Designing a minibinder against a MarR family regulator

The target is a DNA-binding transcriptional regulator of the MarR family, from Actinomycetes.

Target sequence: MDLATLMFVSYRAMDERVVRVIRDAGYDVTPAQARIAQRIADDGSRLTDLAQSAQVTKQTASLLVAALEREGIVERVPDPEDGRARLIRLTERGRAASVAAMEVVMGVEKEWAEHLGPELTRDLREALVRLREVTDPYA

Starting binder sequence: SNKAIITLQLIVALIGLYKPVQLRHLILKYIEEAIAELKDEEDKKKLKELYKEVKKIYEKYKKGKASKKEVERVLNKLKAFIEKVIAKLEAQQ

The two are predicted to dock like this:
């Protein structure tokens, strides 16, 4: 099995666990929408920062955020430090969903780390971070 | 030993996320697990002290009596200690 397929299988397993939790909580969001919502900072995020963090174009980030806004997961607010700029912020409902999803993510990562051991887990994380240097146009 | 290292690594990962205040209950949960999994009594004692510091700064922040920068300073102190313990445990293997 090639490396790309191995990474996809692992990613899909995580994604399916997260989507199940989000659906059980009553949210009708796509995996891409859920992923970008997870990147929203405590005090909100600029769209450009979200795009970079989520590894998508600004145009894609804009579409995902608009969909999340229609679902009541996020809201747009003025940046208190620059009133001409806008921040994307999770609503109370969005924040609850994001915390629940992140609990699943960290639980799955713990399960994987217990299977792999801490040395291989650290090396895997480091390898993936280093791969961003050649795979991530926004790095 | 492997269990403790894994739990400590998860805490570092959580601190590195862009919303560590929002995820504070997870950070505290994994600190509690790490305390139970560590064998070195001095490391356990120090981590218990840091647990109390983290709980305290989060409560102050929630009440508007601490800044985000002050929360980050406490979390960076925790991260630095955890990285030292990981390195020590890895060297013992």

All structures and binding effects described here are computed predictions, and none has been measured.

1. What happens on mutating the binder's leucine 26 to arginine, in helix 2? The candidate is expected to be a far weaker binder than the reference, the best design so far, here the starting one. Leu26 rests against the target's Met102 and Glu103. Arginine forms a salt bridge with Glu103 but leaves Met102, as does the binder's Leu17. The charge pair probably cannot repay that lost hydrophobic contact.

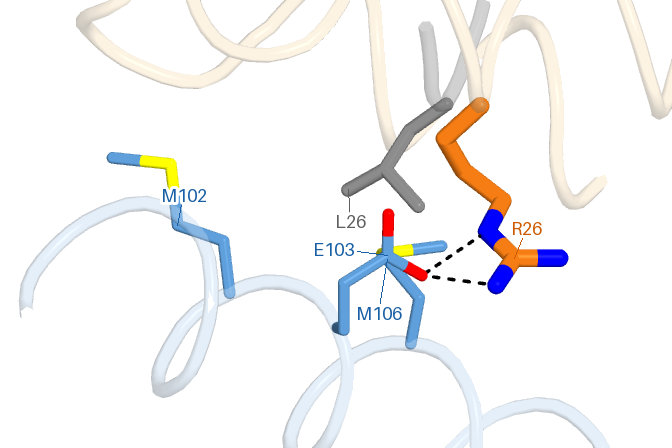
Leucine 26 to arginine near Met102, Glu103 and Met106, with the old side chain gray, the new one orange and target residues blue. Dashes in these pictures mark polar contacts in a single prediction; the description keeps to bonds found in a majority of the models.

2. How do glutamine 22 to isoleucine and leucine 23 to tyrosine fare, at the start of helix 2? A stronger binder is expected, and both mutations enter the reference. Ile22 keeps the backbone hydrogen bond to the target's Asp42 and adds packing against Asp42 and Arg95. Tyr23 preserves leucine's contacts with the target's Val99 and Met102, while its hydroxyl can reach Ser98 for a hydrogen bond. Either mutation, or both, may supply the gain.

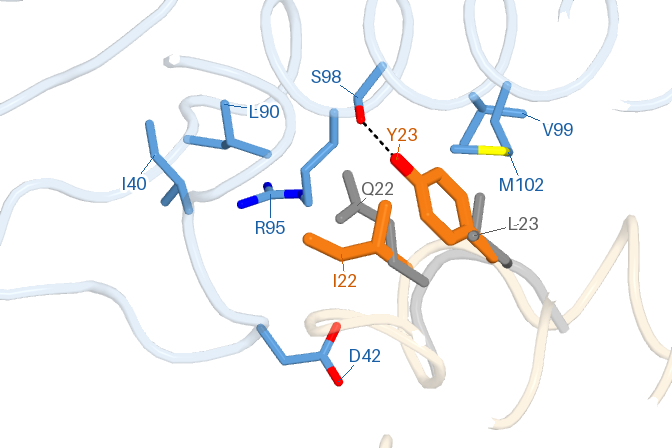
Glutamine 22 to isoleucine and leucine 23 to tyrosine, with target residues including Asp42, Arg95, Ser98 and Met102.

3. What about isoleucine 5 to phenylalanine with isoleucine 6 to methionine, in helix 1? This candidate is expected to bind far more weakly. Both isoleucines touch the target's Pro118. Phe5 moves to the target's Arg122, while Met6 keeps Ala113 but trades Glu114 and Pro118 for Lys110. The binder's Gln9 also loses its hydrogen bond to the Pro118 backbone, suggesting that the longer side chains unseat this end of the helix.

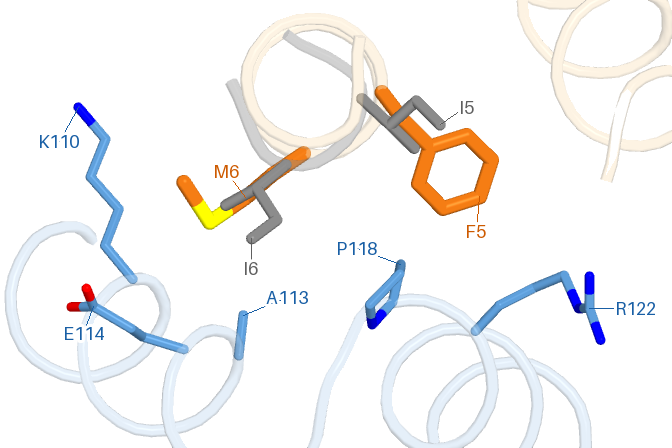
Isoleucine 5 to phenylalanine and isoleucine 6 to methionine, with the target's Lys110, Ala113, Glu114, Pro118 and Arg122.

4. What comes of isoleucine 6 to alanine in helix 1, plus isoleucine 86 to glutamine in helix 4? The expectation is a much weaker binder. Alanine only grazes the target's Ala113 and Glu114, where isoleucine sits snugly, and new polar contacts with the target's Lys110 apparently do not compensate. Position 86 makes no lasting target contact either way, though a polar glutamine could disturb the binder's own fold.

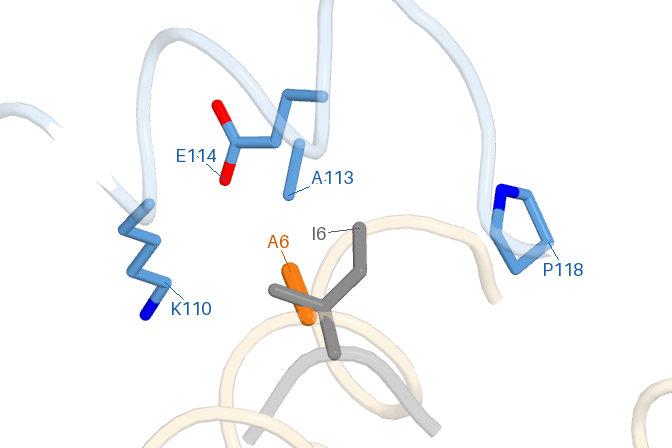
Isoleucine 6 to alanine, with the target's Lys110, Ala113, Glu114 and Pro118.

5. Where do histidine 25 to glutamate in helix 2 and lysine 62 to leucine in helix 3 lead? They give what is expected to be a stronger binder, which becomes the reference. His25 has no steady partner, whereas Glu25 forms a salt bridge with the target's Arg95. The binder's Ile22 gains a backbone hydrogen bond to that arginine and packing against the target's Leu90. Position 62 stays off the interface, so the charge pair is the likelier cause, though it is not tested alone.

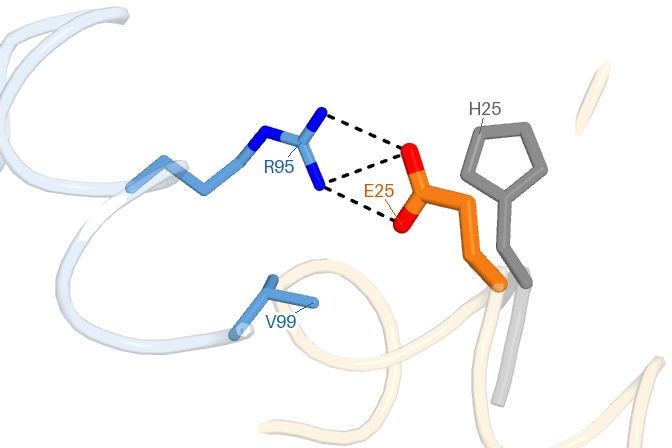
Histidine 25 to glutamate, with the target's Arg95 and Val99.

6. What is the effect of leucine 10 to glycine in helix 1 and leucine 26 to valine in helix 2? Predicted binding is about the same, so the reference stays. Gly10 gives up the target's Lys110, and Val26 retains Met102 while losing Val99 and Glu103. The binder's Tyr30 picks up Lys110 and a hydrogen bond to the target's Met106 backbone, perhaps offsetting the losses. A smaller residue seems acceptable at 26 if it still covers Met102.

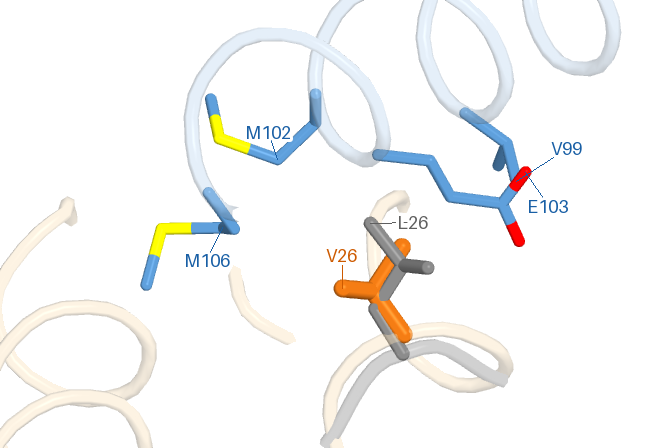
Leucine 26 to valine, with the target's Val99, Met102, Glu103 and Met106.

7. How does the binder respond to lysine 19 to serine, in the loop after helix 1, and tyrosine 61 to phenylalanine, in helix 3? No real change in binding is expected. Ser19 replaces lysine's hydrogen bond to the target's Gln38 backbone with one to the Ile40 backbone, and nestles against Ala41 and Asp42. Phe61 lacks the hydroxyl that bonds to the target's Asp43. That bond may be dispensable, or the new loop contacts may balance its loss.

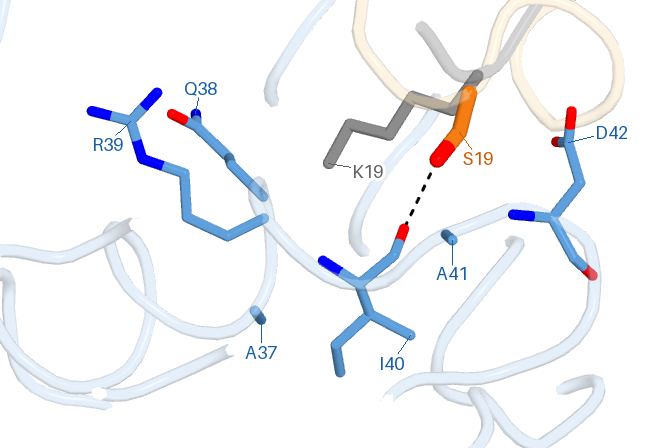
Lysine 19 to serine, beside the target's Ala37 through Asp42.

8. What follows from isoleucine 22 to aspartate and tyrosine 23 to alanine, in helix 2? The candidate is expected to be a weaker binder. Asp22 pairs with the target's Arg95, but sits near the like-charged Asp42 and loses isoleucine's packing and backbone hydrogen bonds. The binder's Glu25 loses its own bridge to Arg95, so one charge pair merely replaces another. Ala23 still touches the target's Met102 but falls short of Ser98 and Val99.

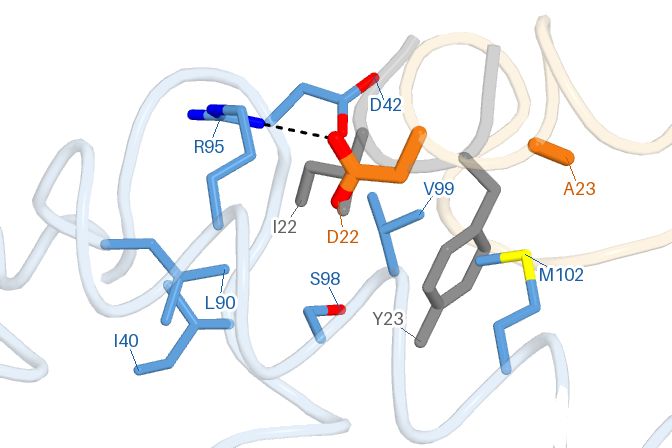
Isoleucine 22 to aspartate and tyrosine 23 to alanine, with target residues including Asp42, Arg95, Ser98 and Met102.

9. And leucine 10 to lysine in helix 1, with arginine 24 to leucine in helix 2? A far weaker binder is expected. In the reference, Leu10 lies against the target's Lys110, and Arg24 sits near the like-charged Arg95. The candidate has no reliably modelled binding arrangement, so its contacts cannot be read. Repulsion between the new lysine and Lys110 is plausible, but only a guess.

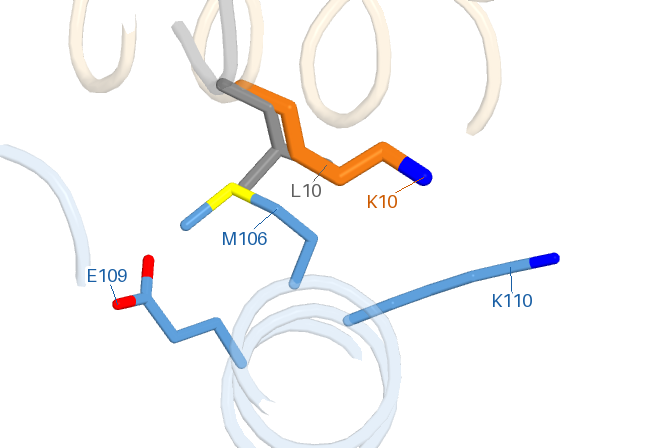
Leucine 10 to lysine, with the target's Met106, Glu109 and Lys110.

10. What do tyrosine 23 to tryptophan and glutamate 25 to glutamine do in helix 2? Together they make for an expected weaker binder. Trp23 still covers the target's Val99 and Met102 but loses the hydrogen bond to Ser98. Uncharged Gln25 makes no lasting contact, so the salt bridge to the target's Arg95 goes, as does Ile22's backbone bond to it. Either mutation could account for the decline.

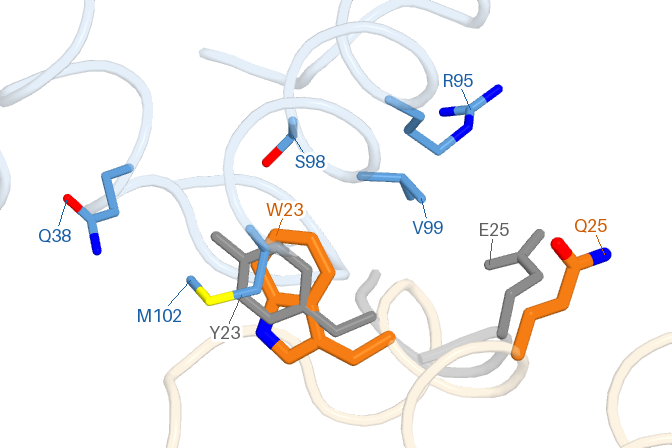
Tyrosine 23 to tryptophan and glutamate 25 to glutamine, with the target's Gln38, Arg95, Ser98, Val99 and Met102.

11. How about leucine 10 to arginine in helix 1 and isoleucine 22 to valine in helix 2? Binding is predicted to be much weaker. Arg10 leaves the target's Lys110 for Met106, hydrogen bonding to its backbone, while the binder's Ile5 and Ile6 shed contacts. The shorter Val22 loses packing on the target's Asp42 and Leu90 and the backbone bond to Arg95. As with lysine, positive charge at 10 may be to blame, though neither is tried alone.

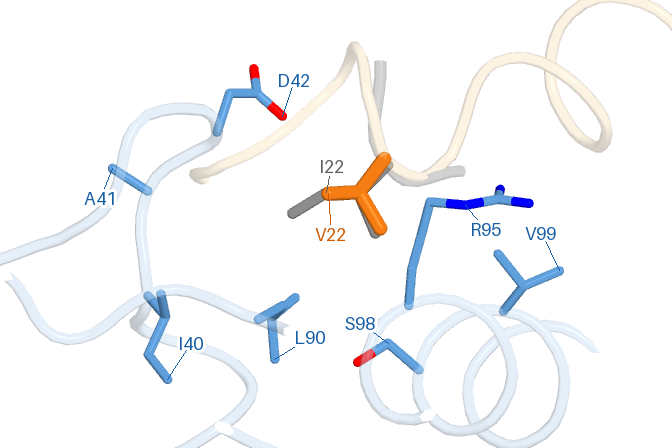
Isoleucine 22 to valine, with target residues including Asp42, Leu90 and Arg95.

12. What results from isoleucine 22 to tyrosine in helix 2 and lysine 68 to asparagine in helix 4? This is expected to be a weaker binder. Tyr22 touches the same target residues, Asp42, Leu90 and Arg95, but without isoleucine's backbone hydrogen bonds. Asn68 drops lysine's salt bridge to Asp42, and the binder's Val21 loses its backbone bond there too. The hold on Asp42 appears to suffer from several sides.

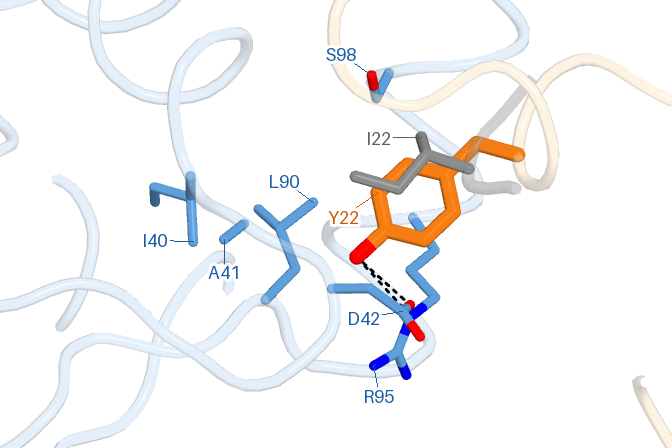
Isoleucine 22 to tyrosine, with target residues including Asp42, Leu90 and Arg95.

13. How do leucine 10 to alanine in helix 1 and tyrosine 23 to phenylalanine in helix 2 compare? The pair is expected to weaken binding. Ala10 leaves the target's Lys110 and only brushes Met106. Phe23 keeps tyrosine's packing but cannot hydrogen bond to the target's Ser98. Since the candidate with glycine at 10 holds level, the missing hydroxyl is the more likely culprit.

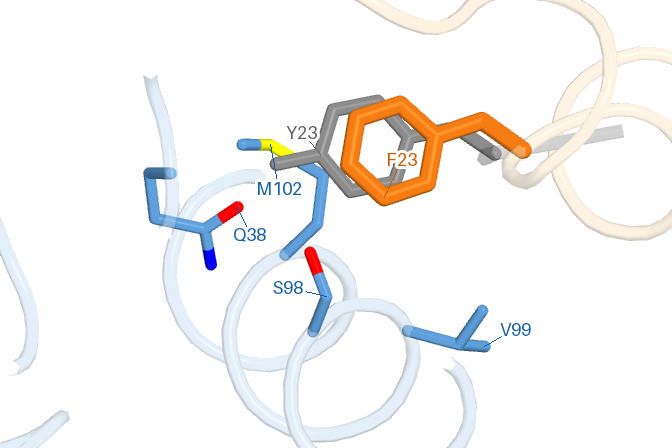
Tyrosine 23 to phenylalanine, with the target's Gln38, Ser98, Val99 and Met102.

14. What does alanine 36 to lysine do, farther along helix 2? Expected binding is essentially unchanged, and the mutation is not kept. Neither side chain settles against the target. The binder's Lys19 gains a hydrogen bond to the target's Ile40 backbone, with no apparent benefit.

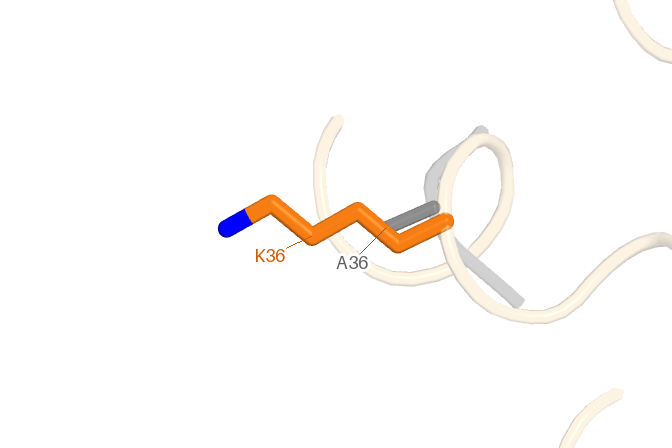
Alanine 36 to lysine, with no target residue near enough to draw.

15. What about lysine 19 to methionine in the loop and lysine 68 to arginine in helix 4? A weaker binder is the expectation. Unlike lysine or serine, the Met19 side chain cannot donate a hydrogen bond to the target's backbone. Arg68 keeps its charge but switches from the target's Asp42 to Asp43, and the binder's Ile22 loses Asp42 and Leu90. A loosened grip on Asp42 may again be the cost.

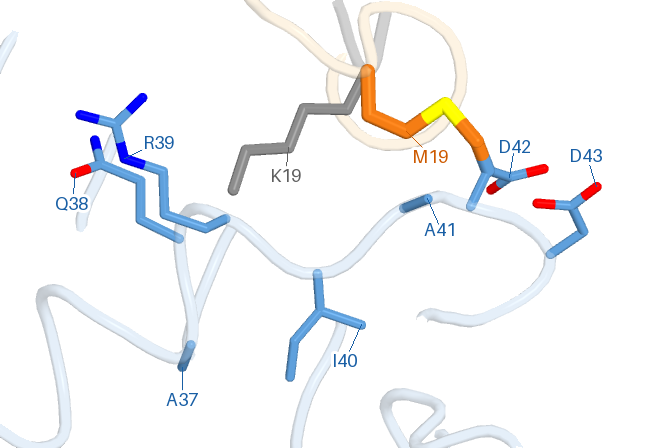
Lysine 19 to methionine, beside the target's Ala37 through Asp43.

16. What happens with tyrosine 18 to glycine, in the loop after helix 1? The candidate is expected to be a stronger binder and becomes the reference. Both residues only skim the target's Asp42. The binder's Lys19 gains a bond to the target's Ile40 backbone and Ile6 regains Pro118, but both contacts also appear in candidates that do not improve, so they hardly explain the result. Glycine may let the loop turn with less strain.

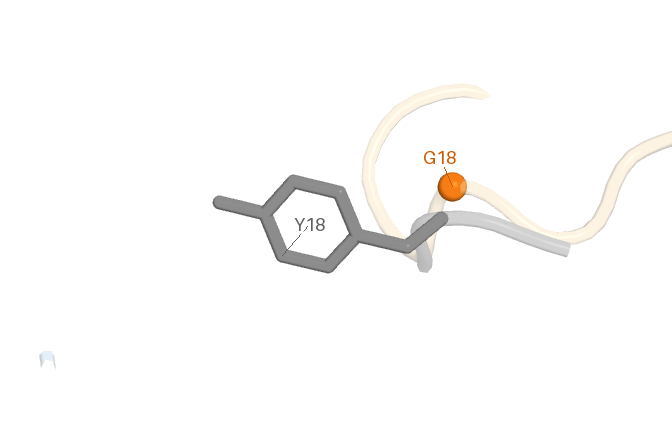
Tyrosine 18 to glycine, with no target residue near enough to draw.

17. Where do leucine 26 to threonine in helix 2 and tyrosine 61 to histidine in helix 3 leave the design? It is expected to be a weaker binder. Thr26 hydrogen bonds to the target's Glu103 but abandons Val99 and Met102, and His61 loses the bond to the target's Asp43. Candidates with valine at 26 or phenylalanine at 61 hold level, which points toward the loss of Met102, also seen with arginine.

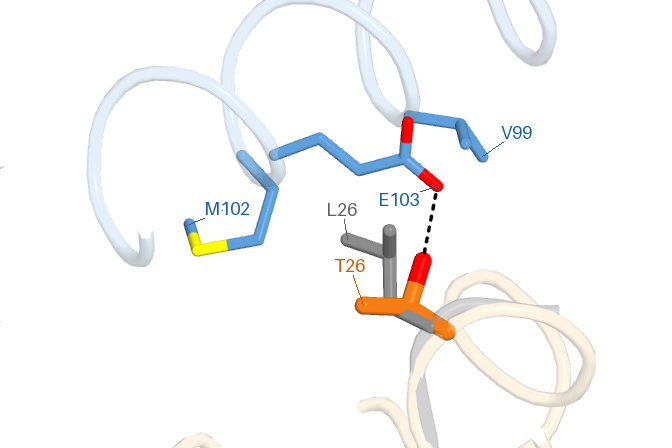
Leucine 26 to threonine, with the target's Val99, Met102 and Glu103.

18. What is the outcome of leucine 10 to methionine and leucine 14 to valine, in helix 1? Predicted binding is comparable, and the reference stands. Met10 keeps the target's Lys110 and adds Met106, while Val14 keeps Met106 but no longer reaches Met102. The binder's Glu33 loses its salt bridge to Lys110. These gains and losses may roughly cancel.

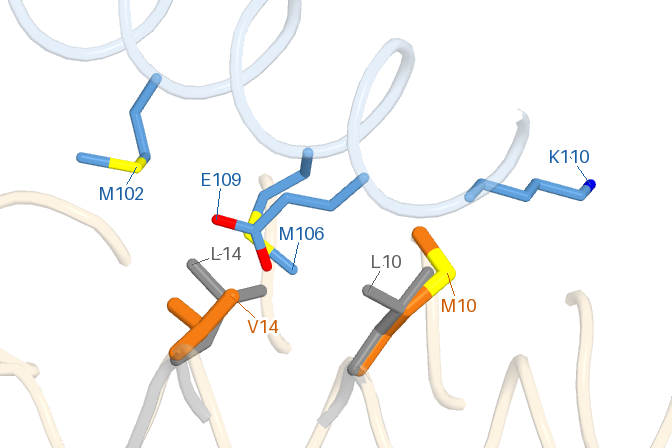
Leucine 10 to methionine and leucine 14 to valine, with the target's Met102, Met106, Glu109 and Lys110.

The best design is candidate 16, expected to be a far stronger binder than the start. It carries tyrosine 18 to glycine, glutamine 22 to isoleucine, leucine 23 to tyrosine, histidine 25 to glutamate and lysine 62 to leucine.

Final binder sequence: SNKAIITLQLIVALIGLGKPVIYRELILKYIEEAIAELKDEEDKKKLKELYKEVKKIYEKYLKGKASKKEVERVLNKLKAFIEKVIAKLEAQQ

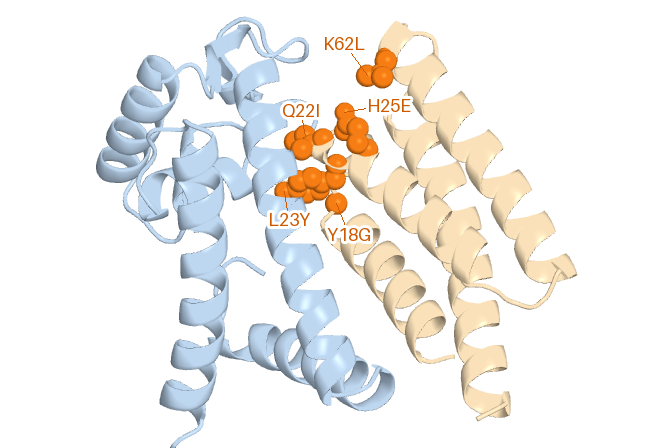
The final complex, with the target pale blue, the binder pale orange and side chains that differ from the start as orange spheres.

What does this target want from a binder? The predictions favor hydrophobic cover for its Val99, Met102 and Met106, supplied by the binder's Leu14, Leu17, Tyr23, Leu26 and Tyr30. Position 26 does best with a nonpolar side chain, and position 23 with tyrosine, which combines packing with a hydrogen bond to the target's Ser98. In helix 1, the isoleucines at 5 and 6 are preferred against the target's Pro118 and its neighbors.

Around the target's Asp42 and Arg95, the predictions favor isoleucine at binder position 22 with its backbone bonds intact, glutamate at 25 and lysine at 68. The binder's loop does well with glycine at 18 and a hydrogen bond donor at 19.

They disfavor positive charge at binder position 10 near the target's Lys110, trading Met102 packing for a polar contact at 26, and changes that loosen the hold on Asp42. Most of these preferences rest on paired mutations, and only the effects of arginine at 26, glycine at 18 and the neutral lysine at 36 are seen in isolation.